# Fitting a helical minibinder to a YceI-like domain

How can helices grip a surface of strands and loops where hydrophobic side chains lie among polar ones? Covering a leucine or methionine is usually favorable, but covering a threonine, histidine or glutamate can cost it hydrogen bonds to water. That was the problem posed by our target, a lipid/polyisoprenoid-binding YceI-like domain-containing protein from Ktedonobacterales.

The target sequence, possibly one domain of the protein: MLFTIDPLHSLVEFRVQHLKISIVKGRFSEMHGTIQLDANTPEKTTVQAAVKTESIYTGASQRDAHLRSADFFDVAKYPTISFESTQMRLVDQTRCYMEGLFSMHGVTRPITFQVTYTGTNRDPLTNAWRIGISATTKIDRRDFGMGFNRLITDGIAAIGNETIIEIHIEAIQML

The starting 76-residue minibinder: QKEDAAMTSKTIAKLKSLYKRIKKSLKKVKKLNKKKGGDSIELKALIKSMKAMLKFLAKKYKKYQKLKKKLEKKNQ

A model of the two together, with the target as the first chain:
Amino acid sequence: MLFTIDPLHSLVEFRVQHLKISIVKGRFSEMHGTIQLDANTPEKTTVQAAVKTESIYTGASQRDAHLRSADFFDVAKYPTISFESTQMRLVDQTRCYMEGLFSMHGVTRPITFQVTYTGTNRDPLTNAWRIGISATTKIDRRDFGMGFNRLITDGIAAIGNETIIEIHIEAIQML
Amino acid sequence: QKEDAAMTSKTIAKLKSLYKRIKKSLKKVKKLNKKKGGDSIELKALIKSMKAMLKFLAKKYKKYQKLKKKLEKKNQ
Repeated sequence: MLFTIDPLHSLVEFRVQHLKISIVKGRFSEMHGTIQLDANTPEKTTVQAAVKTESIYTGASQRDAHLRSADFFDVAKYPTISFESTQMRLVDQTRCYMEGLFSMHGVTRPITFQVTYTGTNRDPLTNAWRIGISATTKIDRRDFGMGFNRLITDGIAAIGNETIIEIHIEAIQML
Repeated sequence: QKEDAAMTSKTIAKLKSLYKRIKKSLKKVKKLNKKKGGDSIELKALIKSMKAMLKFLAKKYKKYQKLKKKLEKKNQ
């Protein structure tokens, strides 16, 4: 069964600490992807997904411009962040670990998402199946050459390096 | 060596098959959008996303075609 990500009902979010006291969240509003679901052999399920880096949004226009610059995403040079699954390991009927190749800022590394299947319903426009999926992972942005920071008076970095990626998607079965 | 070329050819075939499936489904979604007056926000967003996926797959296909040609030259 082949599904496509519905970008209107999907969220790809990241968060990092600021000054070790608060959280800055951002999201990407432009995305695409497919899920090849194998109902008989769930471990053979595959995912290919990407977001456009230029679509980064944090709620502050000056911060968003800085994130698009060469200090961070460098969207002119690296227009997409992508994930291609390589292996799925079931935990139970609703949870799995999805392993794959994560490409960001010109660097590709293996990462693992913790994935929860959140349900199935009928799409009201097409009557096709819709599936809900939530996924989380943790990365160190320095592993992708994205180590921009500044030190404040006590040697504390202003921007956290640990980045939490949180994903909530709906995908619709292709007609 | 020859296994690497065979695995690359498998990947190329999978990309081509997925591209064709998405392209066929995109035609169906476009037809449905026209039936509903051509202004469904939901179907327009889906169409845009499917077009972006086709572009992404075309880039990967070209990348793996170049890799296959490199591997075939090394084996000659």

All structures and binding effects here were computed, not measured. Target residues are always labelled as such, and the others belong to the binder.

At the start, helix 1 lay against target L2, T34, T126, M174 and L175. Helix 2 ran from target L125 and L8, across target H32, to target E84. Each candidate was compared with the parent sequence, meaning the best design up to that point.

## 1. Candidate K28→N/K36→H

With K28→N/K36→H, both in helix 1, predicted affinity fell. K28 had rested against target L175, which the shorter asparagine only grazed, while position 36 stayed at the fringe of target L125. Losing lysine's long hydrocarbon stem may explain the cost.

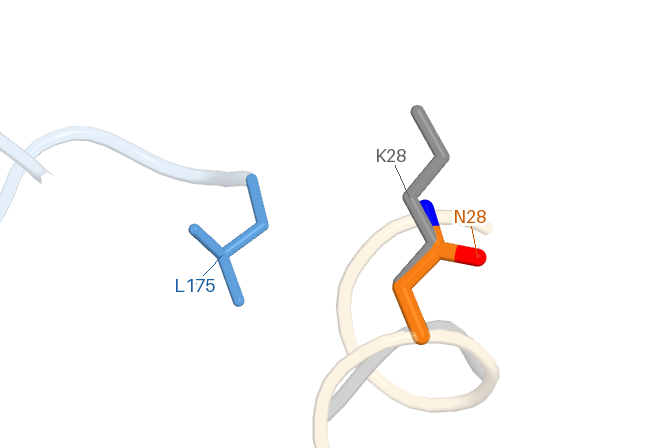
K28→N is shown near target L175, with the old side chain gray, the new one orange and the target blue. In every panel, a dashed line is a polar contact in that particular model; only those that persist from model to model count as bonds in the text.

## 2. Candidate I22→K/M53→I

The modelled interaction got much weaker with I22→K/M53→I. I22 had covered target T34 and M174, and M53 had lain across target H32, G33 and T34. No reliable binding arrangement emerged, so a buried charge at 22 and awkward branching at 53 are only possible causes.

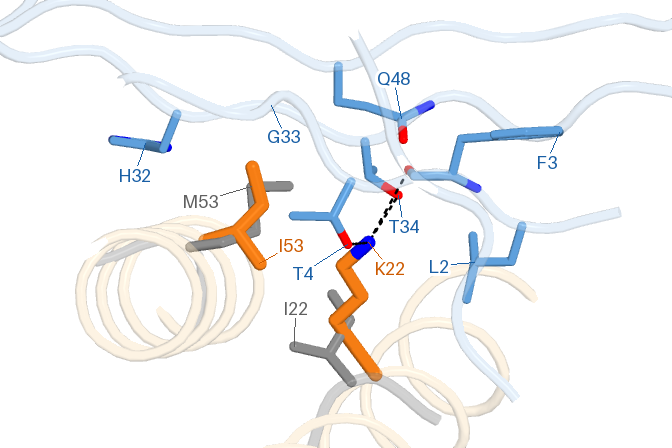
I22→K/M53→I is shown with target L2, H32, G33, T34 and Q48.

## 3. Candidate F56→H/K60→Y

F56→H/K60→Y, in helix 2, was expected to hurt. F56 had pressed against target H32 and S82, whereas histidine merely brushed them. Y60 hydrogen-bonded to target E84 but, being neutral, could not replace lysine's salt bridge. S49 also lost its hydrogen bond to the backbone of target M31.

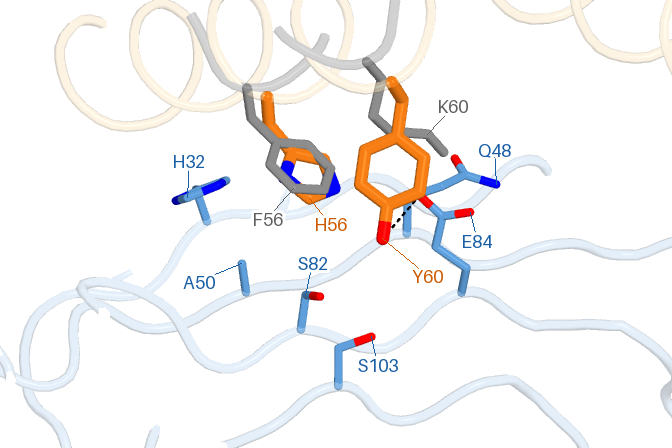
F56→H/K60→Y appears beside target H32, A50, S82 and E84.

## 4. Candidate L32→Q/M50→I

Predicted affinity fell steeply with L32→Q/M50→I. L32 had leaned on target T126, and M50 had lightly touched target T4. Glutamine may have been too polar to stand in for leucine, but the candidate's placement was too uncertain to tell.

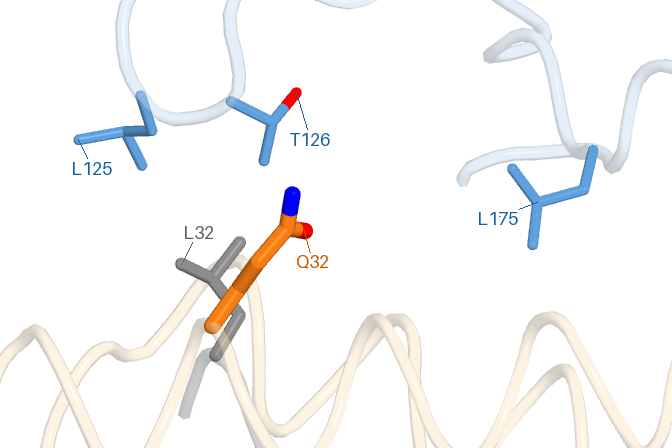
L32→Q is drawn with target L125, T126 and L175.

## 5. Candidate V29→A/K60→S

The V29→A/K60→S candidate was predicted to bind more weakly. V29 had only skimmed target L175, while K60 had paired with target E84. The new geometry was unreliable, though a short, neutral serine could not have kept that salt bridge.

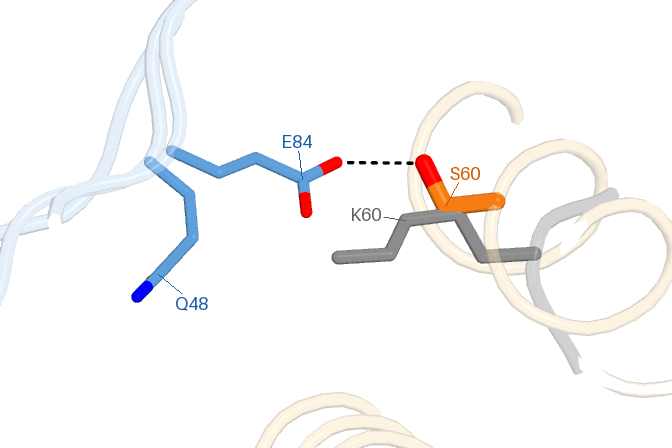
K60→S is shown with target Q48 and E84.

## 6. Candidate S25→T/E42→D

S25→T/E42→D greatly weakened the modelled interaction. S25 had sat against target M174 and hydrogen-bonded to the backbone of target L175, and E42 had contacted target L125. An extra methyl might have crowded the first site, or aspartate fallen short at the second, but no trustworthy structure settled it.

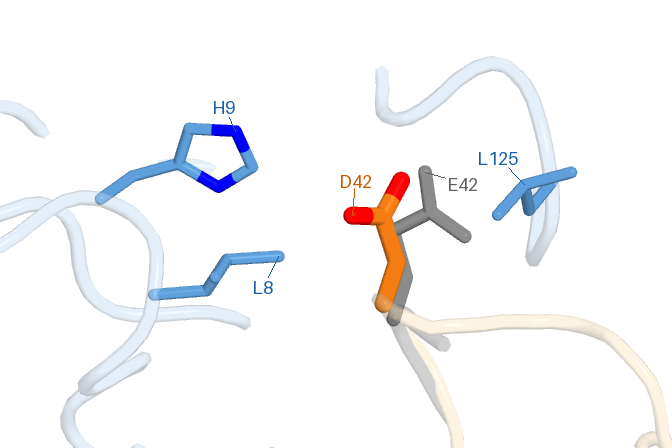
E42→D appears near target L8, H9 and L125.

## 7. Candidate L32→V/A45→K

For L32→V/A45→K, predicted affinity dropped. The edits shortened the side chain that had met target T126 and put a long, charged one where alanine had met target L8. Either might have disturbed packing, but the new contacts were uncertain.

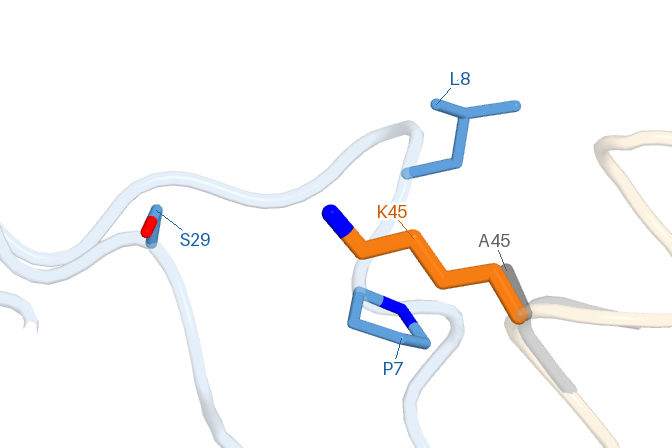
A45→K is drawn with target P7, L8 and S29.

## 8. Candidate S25→I/K60→H

S25→I/K60→H was expected to hurt badly, and the binder found no dependable placement. Isoleucine replaced the small hydroxyl side chain beside target M174 and L175, and mostly neutral histidine replaced the positive partner of target E84. Both polar links plausibly suffered.

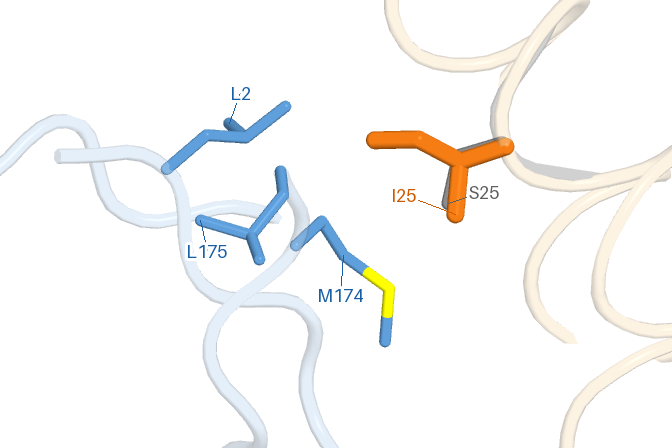
S25→I is shown among target L2, M174 and L175.

## 9. Candidate L32→V/K36→I

The modelled interaction weakened with L32→V/K36→I. Valine only grazed target T126, where leucine had packed, and I36 gave up a faint contact with target L125. M53 also drew away from target G33, and F56 from target S82, suggesting that edits in helix 1 could unsettle helix 2.

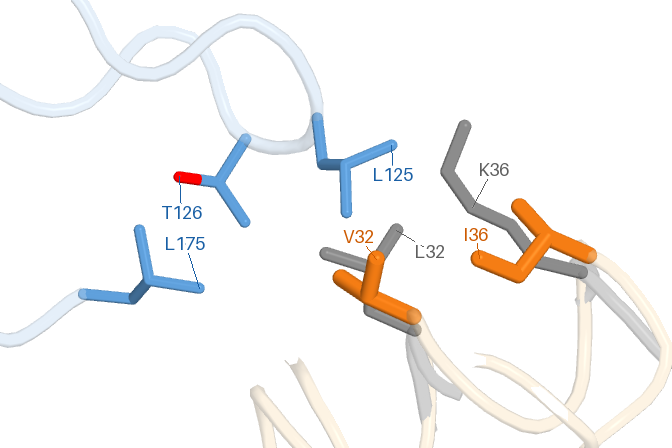
L32→V/K36→I appears with target L125, T126 and L175.

## 10. Candidate E42→Y/A52→L

Much weaker binding was predicted for E42→Y/A52→L. E42 had lain against target L125, and A52 against target H32. Both replacements were bulkier, so crowding is a reasonable guess, though no reliable complex showed it.

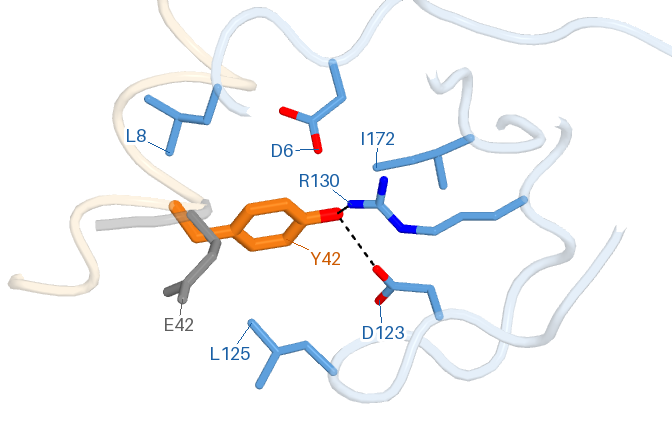
E42→Y is drawn near target L8, D123, L125 and I172.

## 11. Candidate K14→L/M53→H

Predicted affinity rose sharply with K14→L/M53→H, which became the parent sequence. H53 kept methionine's packing on target H32, G33 and T34, reached target Q48, and added hydrogen bonds to target H32 and T34. Its ring seemed suited to these strands because it could both cover them and satisfy their polar groups.

Where K14 had made no lasting contact, L14 brushed target Q36, T46 and Q48. The unedited Y64 also gained a hydrogen bond to target E84. This candidate alone could not divide the credit between the edits.

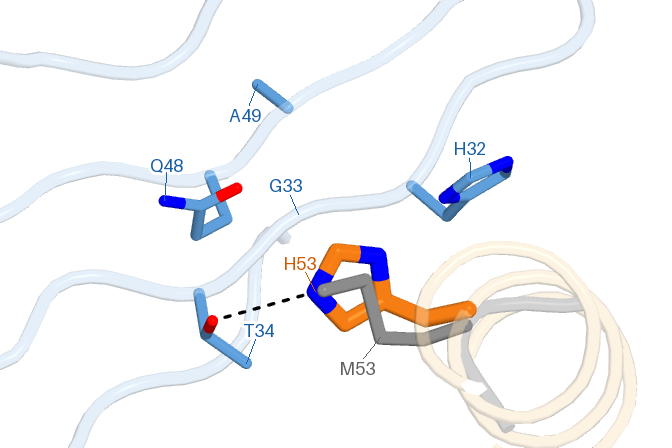
M53→H is shown with target H32, G33, T34 and Q48.

## 12. Candidate K28→R/H53→G

K28→R/H53→G was expected to hurt. Arginine preserved the packing on target L175, but glycine retained only a faint touch on target H32, and Y64 lost its hydrogen bond to target E84. Removing the histidine ring looked the likelier cause.

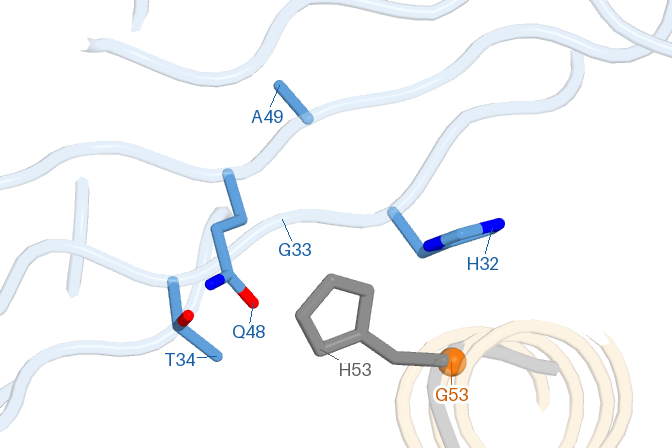
H53→G appears beside target H32, G33, T34 and Q48.

## 13. Candidate I41→M/S49→H

With I41→M/S49→H, the modelled interaction got far weaker. I41 had scarcely reached target L8, but S49 had nestled against target P7 and hydrogen-bonded to the backbone of target M31. Histidine may have been too large there, although the new arrangement was uncertain.

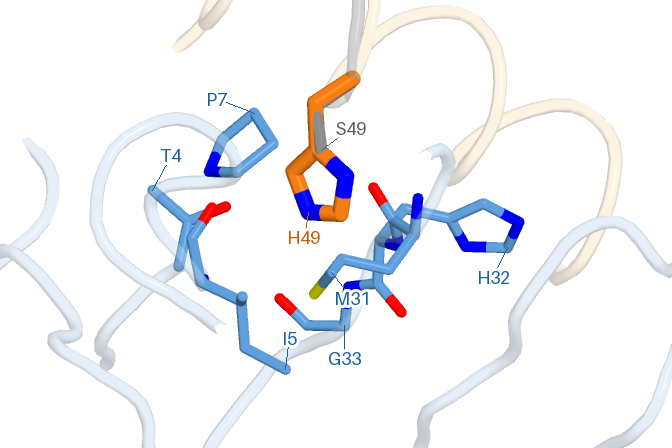
S49→H is laid onto the parent sequence's pose, near target P7, M31 and H32.

## 14. Candidate V29→L/H53→M

The V29→L/H53→M candidate was predicted to bind more weakly. Position 29 still only grazed target L175. Methionine covered the same target residues as histidine but lacked its hydrogen bonds, and new packing of L46 on target D6 and M50 on target T4 did not compensate. This pointed to a role for those bonds beyond simple coverage.

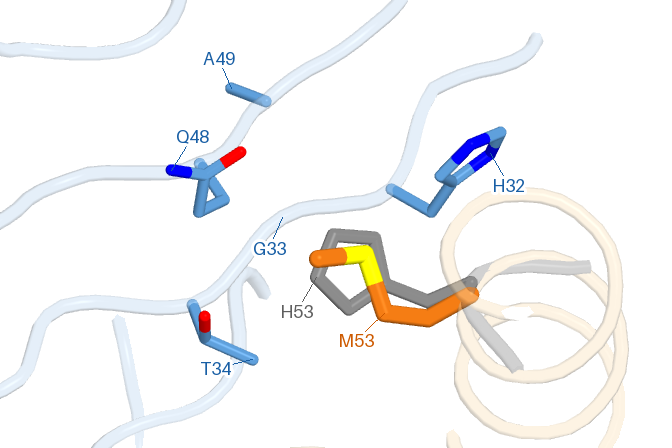
H53→M is drawn with target H32, G33, T34 and Q48.

## 15. Candidate T11→R/K74→A

T11→R/K74→A strengthened the modelled interaction, and both edits were carried forward. T11 had brushed target E84, whereas R11 brushed target T86 and L101. Position 74 made no stable contact in either form. These slight contacts did not explain the gain, but new packing of L18 on target Q48 and L43 on target L125 hinted at better overall seating.

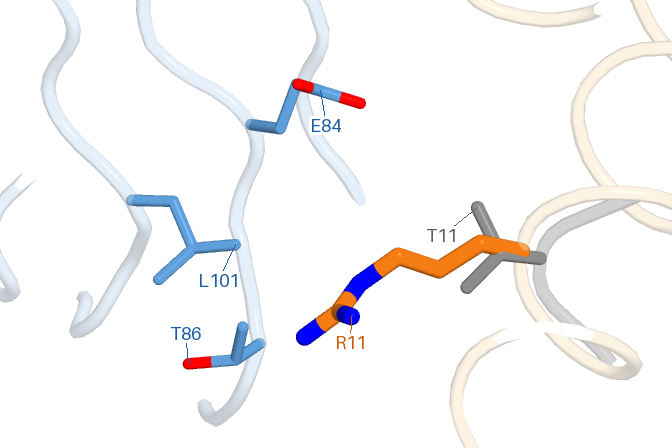
T11→R is shown with target E84, T86 and L101.

## 16. Candidate A45→F/Y64→K

A large fall in predicted affinity followed A45→F/Y64→K. Phenylalanine still met target L8, but K64 lost tyrosine's packing and hydrogen bond with target E84, despite its complementary charge. L14 also left target T46, L18 left target Q48, and H53 lost its bond to target T34. Either bulk at 45 or the missing ring at 64 may have shifted the helices.

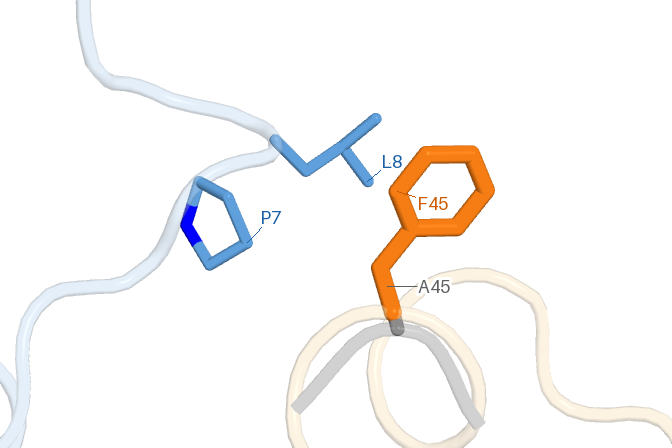
A45→F appears beside target P7 and L8.

## 17. Candidate I22→L/V29→E

I22→L/V29→E was expected to hurt severely. The binder sat differently: position 22 moved from target T34 and M174 to target L101 and T108, and position 29 traded packing on target L175 for a salt bridge with target R109. A charge facing leucine may have disfavored the original placement.

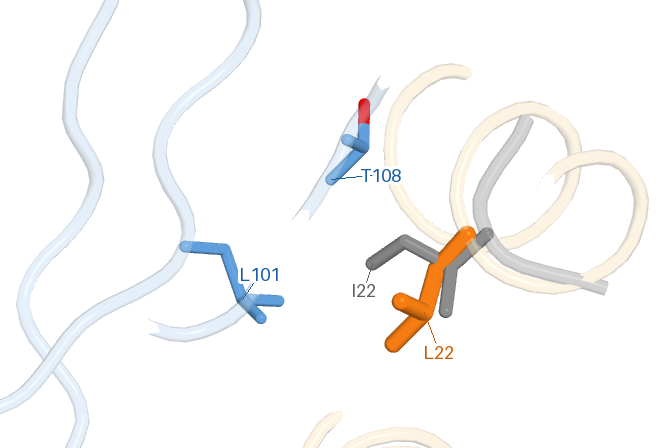
I22→L is shown near target L101 and T108, with the old binder laid onto the new pose.

## 18. Candidate R11→T/H53→M

The modelled interaction became much weaker with R11→T/H53→M. Threonine lost arginine's light contacts with target T86 and L101, and L18 slipped off target Q48. Methionine again kept the packing without the hydrogen bonds to target H32 and T34. Both reversions may have contributed.

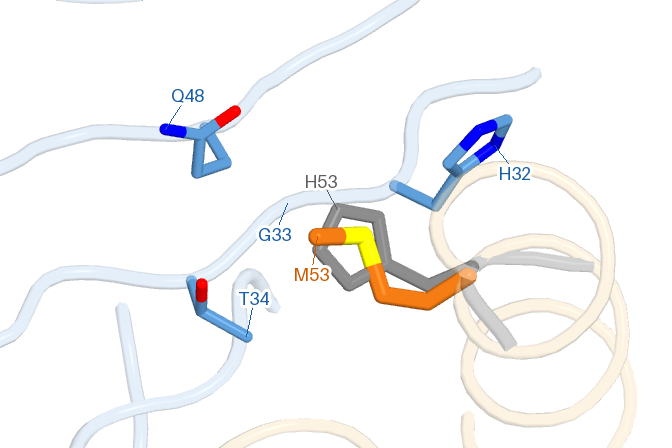
H53→M appears with target H32, G33, T34 and Q48.

## What this target wants from a binder

The best design was candidate 15, carrying T11→R/K14→L/M53→H/K74→A. It was predicted to bind far more tightly than the start, and its interface was modelled with confidence.

Its sequence: QKEDAAMTSKRIALLKSLYKRIKKSLKKVKKLNKKKGGDSIELKALIKSMKAHLKFLAKKYKKYQKLKKKLEKANQ

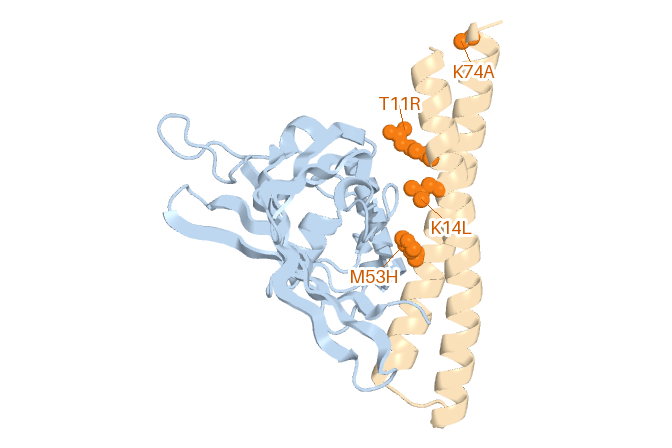
The whole complex shows the target in pale blue and the binder in pale orange, with the side chains of T11→R/K14→L/M53→H/K74→A as orange spheres.

On helix 2, the predictions favored side chains that both packed and made polar links: histidine at 53 against target H32 and T34, and lysine at 60 with tyrosine at 64 around target E84. Phenylalanine at 56 covered the strands between them. Small residues were favored nearby, with alanines at 45 and 52 and a serine at 49 bonding to the target backbone.

On helix 1, they favored another backbone-bonding serine at 25, hydrophobic side chains at 14, 18, 22, 29 and 32, and the long stems of R21 and K28 against target leucines. Arginine at 11 accompanied a predicted gain without a clear direct role.

Because edits came in pairs, these individual preferences are inferences. Taken together, the predictions argued against enlarging the small residues, putting charged or polar groups at 22, 29 or 32, and giving up the polar links at 53, 60 and 64.